An arginine on the target's first helix, with two more arginines close by, gave this site its strongly positive character. The target was a SnoaL-like domain-containing protein from Pseudomonadota, and the binder was a nanobody. Every structure and outcome here was computed from models of the interface, not measured.

Target sequence: MQAADPLAVVQRFFRRAGTAQDVSEIAELVSEDVDWFVAGDLETVPWIGRKAGRAGAAQFYAQIREQLISERFEITTFVAQGERVLALGELASRVRRTGKLIESEFAFDFVVKNGLITRFRLFEDSFAVAAACA

Starting nanobody: QVQLVESGGGLVQAGGSLRLSCAASGRIDSTYDMGWFRQAPGKEREFVAVVEGPGTAEDYAHSVKGRFTISRDNAKNTVYLQMNSLKPEDTAVYYCAVWPLNNENFNGFYWGQGTQVTVSS

Structure prediction before any mutation:
């Protein structure tokens, strides 16, 4: 049995985020006890905040697909050390309801244990995100 | 410019097998994924299988896992899809694709023209 490399797990996570038909397939890479949080204006931005378990991870991506049109999403750098993986890059996403564009650099911060993501953070320009949703 | 040409589609009875091939021409970034999508009449195009980036790792849609096998011959710039235990539900136009690891809304994908697979009961 070969333990999954943390970088490989995170790369598969992003592949499934982009191509999987059912968001539950993305969530299979996440542990049920995952520490999942995205900070920001929780009253204005519907997909962020704390999510619980695989169902919460699936909900995050379901909300994103429903509410945003991805115009650009580019990971420019992966940094992996032990169980921790960072994915750095840039995005541009248009909010369907408002027509406004979110443009932001980002950093995703993952911890991977036993082939599953156990910690998820997305750091982005939360002001830009909230302003586009208003 | 990347061009993708599929072959190997056809008519087969349920339980049978087919092997699809997709030859790519032009320069392909070695970090790009290569794989297959399919589209049945009246349905959205859906993911089937991928050979992941610079490695040889494979991933599959749940509907085909255990029945389909994807492989890649880098020397020939070709990806293959071995489809076993075919079901009528597998009937679709199968598209070869090459894409970057970006989470874009398919904007960076290169697509083939498609090859018809029909599975009769």
């Amino acid at each position: 049995m070969q333990a999954a490399d943390p970088l490989a797990v995170v790369q598969r996570f992003f592949r499934r985020a982009g191509t999987a038909q059912d968001v539950s397939e993305i969530a299979e890479l996440v542990s049920e006890d995952v520490d999942w949080f995205v900070a920001g204006d929780l009253e204005t931005v519907p997909w962020i905040g704390r999510k619980a378990g695989r169902a919460g991870a699936a909900q995050f991506y379901a909300q994103i697909r429903e509410q945003l049109i991805s115009e650009r999403f580019e990971i420019t750098t992966f940094v992996a050390q032990g169980e921790r993986v960072l994915a750095l890059g840039e995005l541009a996403s248009r909010v369907r309801r408002t027509g406004k564009l979110i443009e932001s650099e980002f950093a995703f911060d993952f911890v991977v244990k036993n082939g599953l993501i156990t910690r998820f953070r997305l750091f982005e320009d939360s002001f830009a995100v909230a302003a586009a949703c208003a | 410019q990347v061009q993708l040409v599929e072959s190997g589609g056809g008519l087969v009875q349920a339980g049978g097998s087919l092997r699809l091939s997709c030859a790519a021409s032009g320069r392909i970034d070695s970090t790009y994924d290569m794989g297959w999508f399919r589209q049945a009449p009246g349905k959205e195009r859906e993911f089937v299988a991928v050979v992941e980036g610079p490695g040889t790792a494979e991933d599959y849609a749940h509907s085909v896992k255990g029945r389909f096998t994807i492989s890649r011959d880098n020397a020939k710039n070709t990806v293959y899809l071995q489809m076993n235990s075919l079901k009528p539900e597998d009937t679709a136009v199968y598209y070869c694709a090459v894409w970057p690891l970006n989470n874009e809304n398919f904007n960076g994908f290169y697509w083939g023209q498609g090859t018809q697979v029909t599975v009769s009961s």

Both chains are numbered sequentially, with no antibody scheme. That arginine, R15, formed salt bridges with the binder's D33 and E52, while its neighbours R12 and R16 paired with the binder's D59. The binder's CDR3 reached the target's strands around F73. Each design was built on the incumbent, the best so far, and compared with it.

The first design swapped E to V at position 52 and A to P at 57, both in CDR2. Its predicted affinity stood far below the incumbent's. Valine still touched the target's R15 but gave up glutamate's salt bridges to R12 and R15, while proline only grazed A8 and R12. The lost charge was a plausible cause.

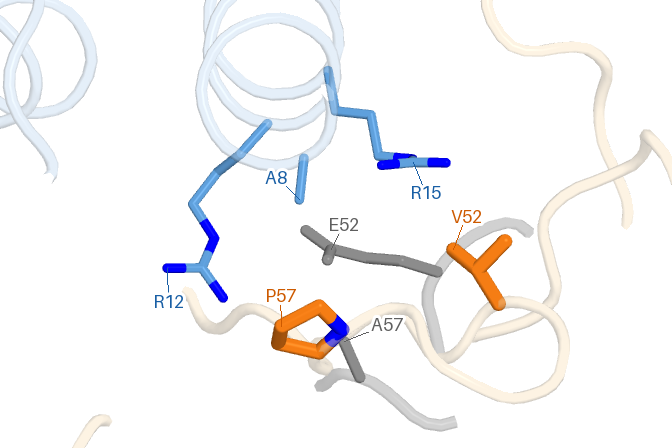
E to V at 52 and A to P at 57 near target A8, R12 and R15, with old side chains gray, new ones orange and target residues blue. Dashes in these pictures mark polar contacts in a single prediction; the description keeps to bonds found in a majority of the models.

In CDR3, N to R at position 102 came with E to G at 104. This design was predicted to associate less readily than the incumbent. Arginine moved a backbone hydrogen bond from the target's I75 to T76, and glycine could not replace glutamate's packing against R72 and F73. The binder's N103 also left F73, so thinner coverage of that ring may have mattered.

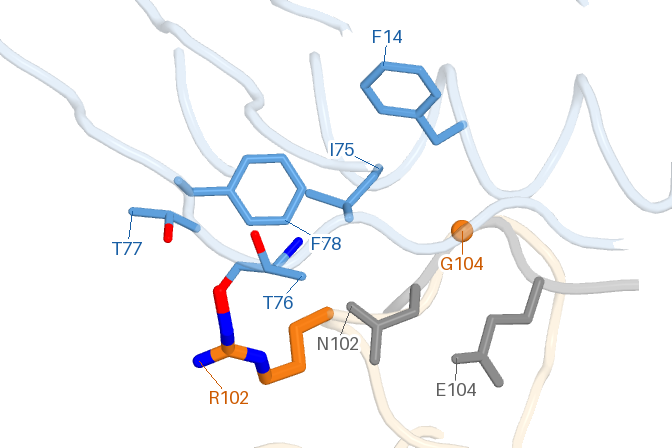
N to R at 102 and E to G at 104 near target F14, I75 and T76.

N to R at position 102 was then paired with L to V at 101, and the prediction came out worse. The pose shifted. Leucine had lain against the target's Q11, R15 and F78, whereas the shorter valine only brushed R15. Arginine lost the hydrogen bond to I75. Either loss could have contributed.

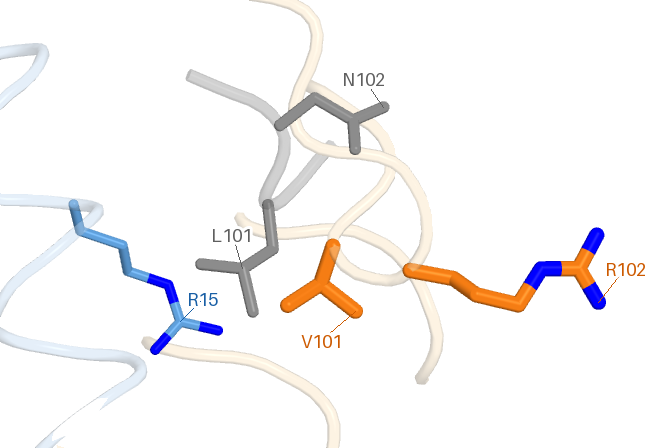
L to V at 101 and N to R at 102, with target R15.

Next came E to K at position 58 in CDR2 and N to K at 105 in CDR3. Against the incumbent, this design lost heavily on predicted affinity. Position 58 kept its backbone hydrogen bond to the target's R12. The binder's K105 gained a hydrogen bond to Q21 but sat close to the like-charged R65. Extra positive charge probably suited this arginine-rich surface poorly.

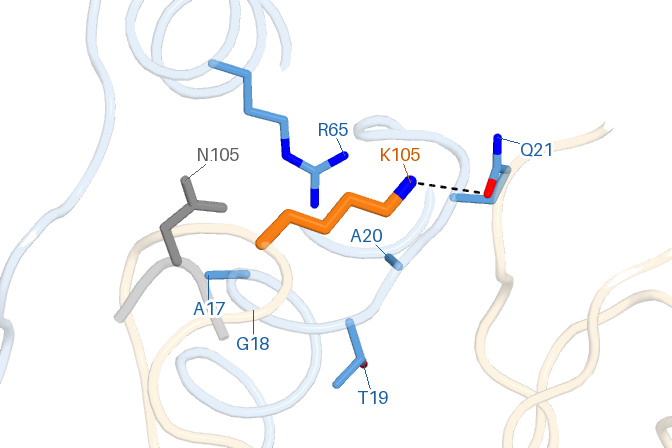
N to K at 105 near target G18, Q21 and R65.

With G to T at position 55 and A to Y at 57, predicted binding went up. Glycine had made no lasting contact, but threonine settled against the target's N-terminal M1, Q2 and A3. Tyrosine covered A3 and R12, where alanine had only skimmed R12. The pose shifted, bringing the binder's V50 and D59 onto R15 and breaking D33's salt bridge. The added surface likely outweighed that loss, though neither swap was tested alone. This design became the incumbent.

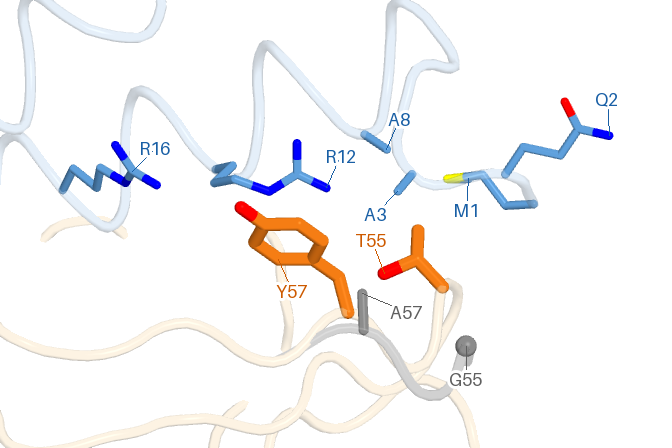
G to T at 55 and A to Y at 57 near target M1, Q2, A3 and R12.

After D to W at position 33 in CDR1 and Y to W at 57, predicted affinity fell far below the new incumbent's. The binder's W33 leaned on the target's R15, and W57 kept R12 but lost A3. As the pose moved, E52 lost its bridge to R15 and CDR2 let go of M1. The bulky rings may have displaced the loop.

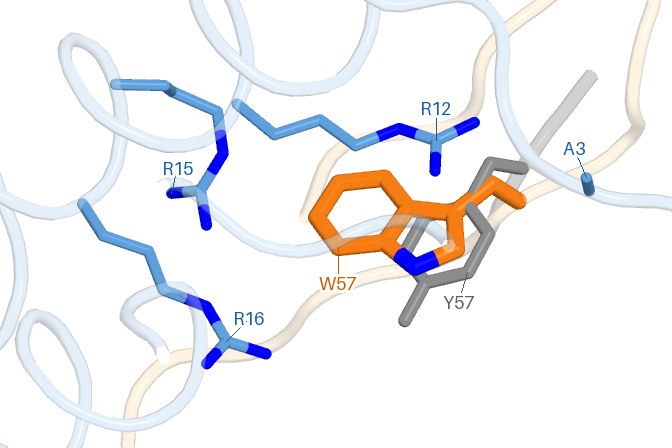
Y to W at 57 near target A3, R12, R15 and R16.

A design with E to W at position 52 and Y to S at 57 was expected to associate far less readily. It could not be placed reliably, so its contacts were unknown. The swaps removed both the acid bridging the target's R12 and R15 and the ring covering A3 and R12.

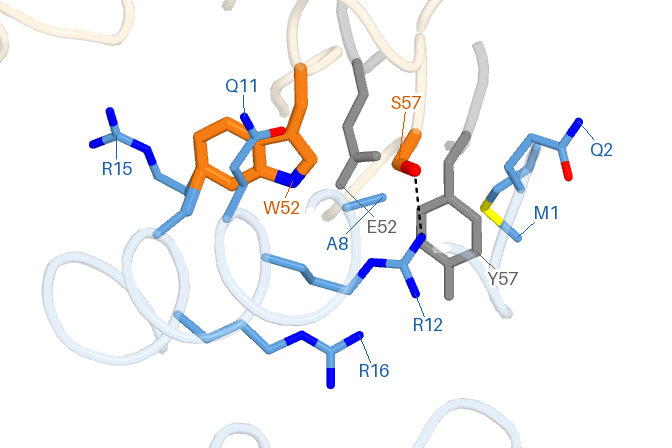
E to W at 52 and Y to S at 57 near target R12, R15 and R16.

For D to G at position 59 in CDR2 with N to S at 102, the prediction was far worse. Aspartate had bridged the target's R15 and R16, whereas glycine held nothing. Serine lost the hydrogen bond to I75 and merely brushed L7 and Q11. The binder adopted a different pose, perhaps for want of its acidic anchor.

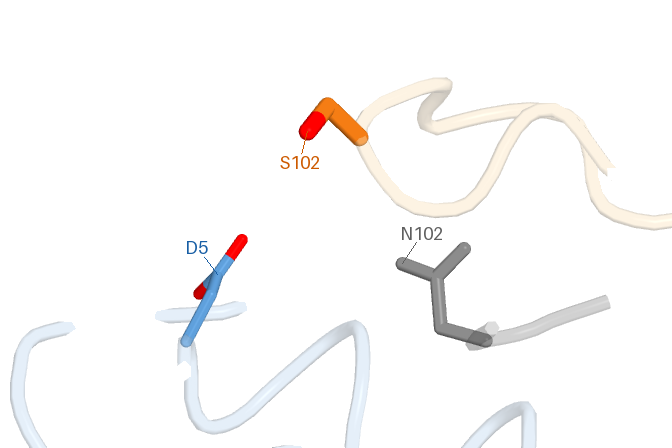
N to S at 102, with target D5.

Two conservative swaps followed, E to Q at positions 52 and 104. The design lost badly on predicted affinity and had no dependable pose. Glutamine keeps glutamate's shape without its charge. That seemed more serious at 52, which had bridged the target's R12 and R15, than at 104, which had rested against the uncharged F14, G18 and F73.

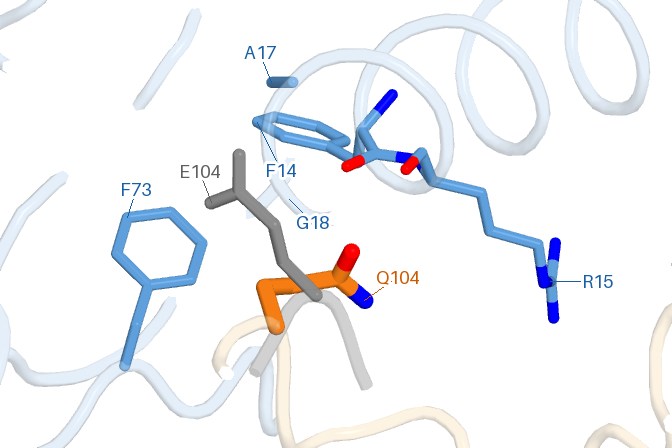
E to Q at 104 near target F14, G18 and F73.

With N to R at position 102 and E to N at 104, predicted binding stayed about level, and the incumbent was kept. Arginine lost the hydrogen bond to the target's I75, and asparagine touched F14, I75 and F78 only lightly. Those CDR3 contacts seemed dispensable in this background, which cast further suspicion on position 52 in the previous design.

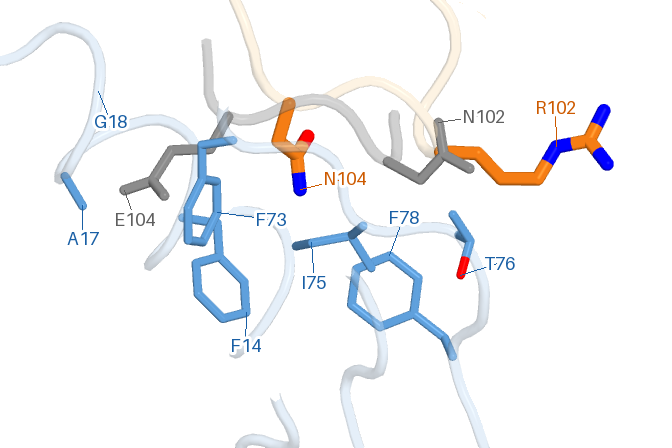
E to N at 104 and N to R at 102 near target F14, F73, I75 and F78.

After D to N at position 59 and F to L at 106 in CDR3, predicted affinity stood far below the incumbent's. Asparagine offered only a hydrogen bond to the target's R16 in place of salt bridges to R15 and R16. Leucine scarcely reached T19, which phenylalanine had covered. The binder's D33 regained R15 in the shifted pose, apparently without compensating.

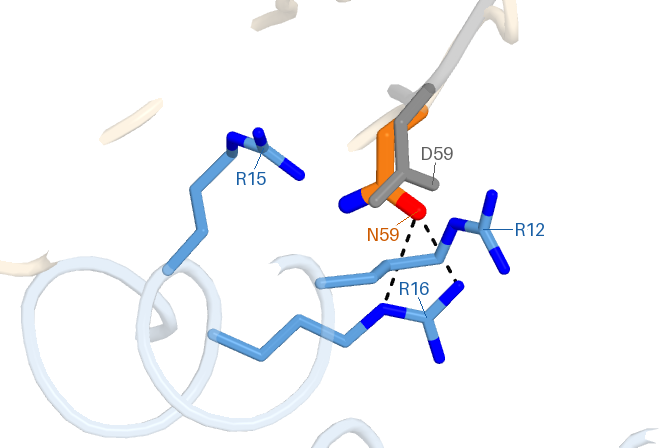
D to N at 59 near target R12, R15 and R16.

Combining T to I at position 55 with D to S at 59 gave a design predicted to associate far less readily, with no trustworthy pose. Serine could not supply salt bridges to the target's R15 and R16. That loss might have sufficed, so isoleucine's fit at the N terminus remained unknown.

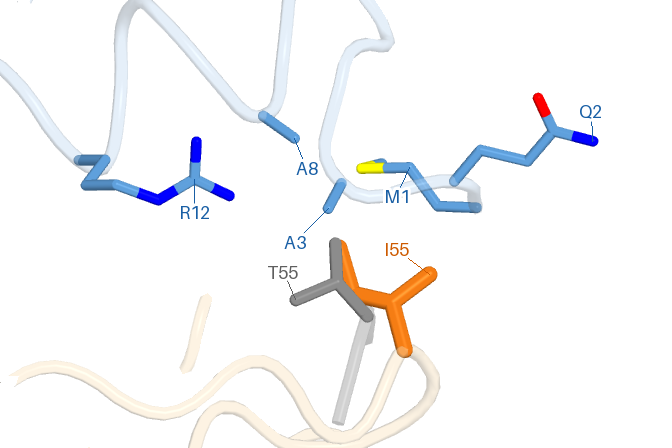
T to I at 55 near target M1, Q2 and A3, overlaid on the earlier pose.

For V to E at position 50 and T to V at 55, both in CDR2, the prediction was far worse, and the pose was unresolved. The binder's V50 had lain against the target's R15, so an acid there might have looked attractive. It may instead have crowded the binder's nearby acids. Losing threonine's hydroxyl beside the target's N terminus could also have hurt.

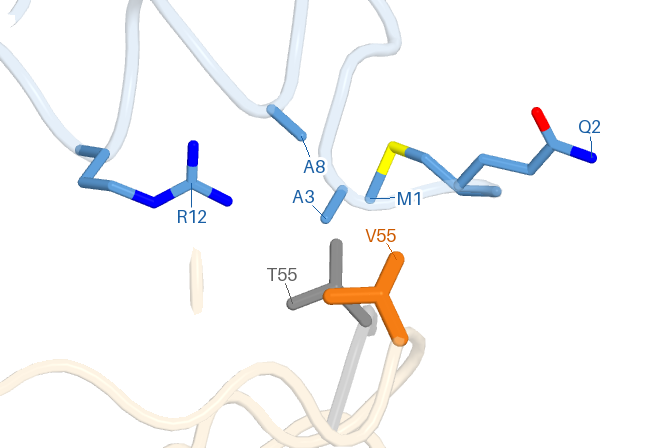
T to V at 55 near target M1, Q2 and A3.

Another design changed W to M at position 99 and L to V at 101, both in CDR3. It won on predicted affinity and became the incumbent. Methionine gave up tryptophan's contact with the target's R15, valine kept Q11, and the binder's D33 recovered its salt bridge to R15. Removing bulk may have let that pair form. The same valine had appeared in an earlier losing design, so its effect could not be separated from its company.

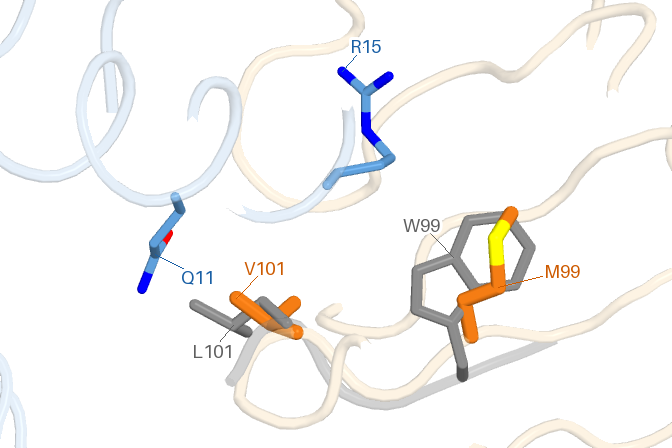
L to V at 101 and W to M at 99 near target Q11 and R15.

With D to L at position 59 and F to Y at 106, predicted binding dropped sharply. In a different pose, leucine touched the target's R15, R16, T19 and A20 without any salt bridge, and tyrosine lay against L7 instead of T19. Nonpolar contact seemed a poor substitute for charge pairing.

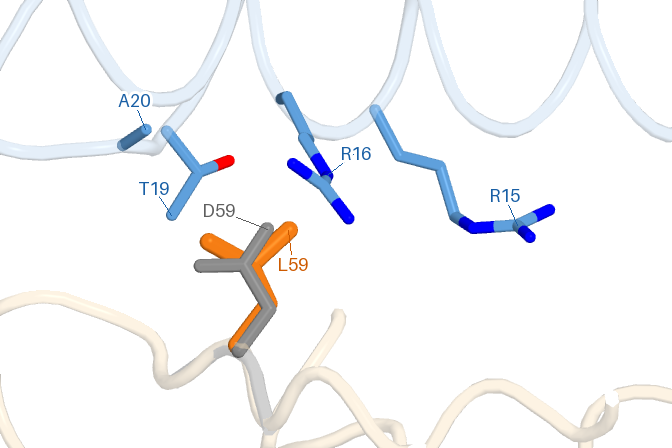
D to L at 59 near target R15, R16, T19 and A20.

After Y to I at position 57 and D to G at 59, predicted affinity stood far below the incumbent's, and no convincing pose emerged. Tyrosine had covered the target's A3 and R12 and hydrogen-bonded to R16, a bond isoleucine's side chain cannot make. Glycine removed the bridges to R15 and R16.

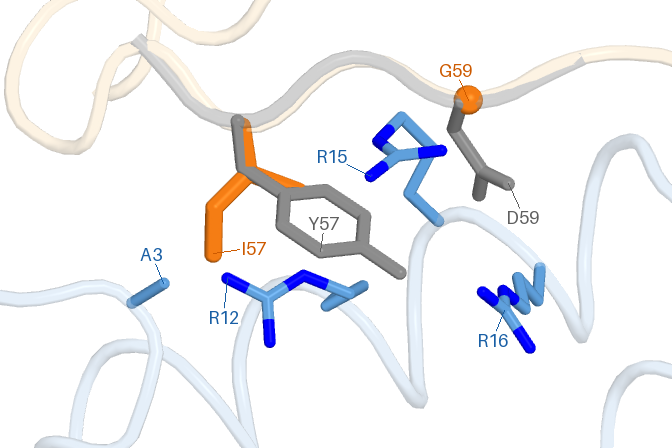
Y to I at 57 and D to G at 59 near target A3, R12, R15 and R16.

The best design overall carried G to T at position 55, A to Y at 57, W to M at 99 and L to V at 101. It was predicted to bind far better than the start, with a confidently modelled interface.

Final nanobody: QVQLVESGGGLVQAGGSLRLSCAASGRIDSTYDMGWFRQAPGKEREFVAVVEGPTTYEDYAHSVKGRFTISRDNAKNTVYLQMNSLKPEDTAVYYCAVMPVNNENFNGFYWGQGTQVTVSS

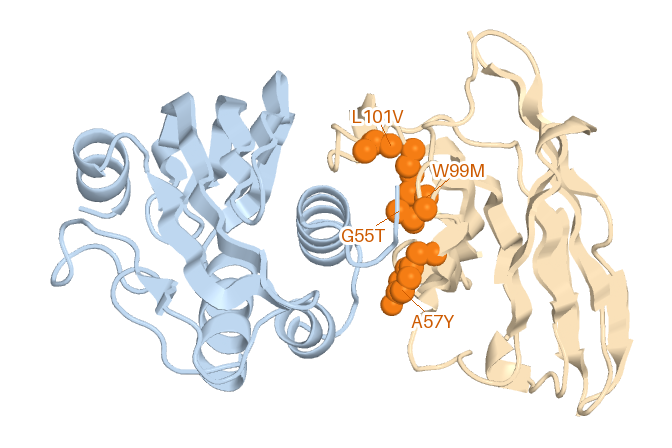
The final complex, with the target pale blue, the binder pale orange and side chains that differ from the start as orange spheres.

The predictions favored a binder that met the target's R12, R15 and R16 with acids. Every design that replaced E52 or D59 fared far worse, although each also carried another swap. Around that core, they favored threonine at 55 against the target's N terminus, tyrosine at 57 across A3, R12 and R16, and valine at 50 against R15. Smaller side chains at 99 and 101 were favored together, with D33 reaching R15. The binder's F37, F47 and F106 covered the target's T19, while positions 102 and 104 appeared more tolerant once CDR2 held the N terminus. The predictions argued against neutralizing the CDR2 acids, crowding the arginines with tryptophan, or placing positive charge near the target's R65.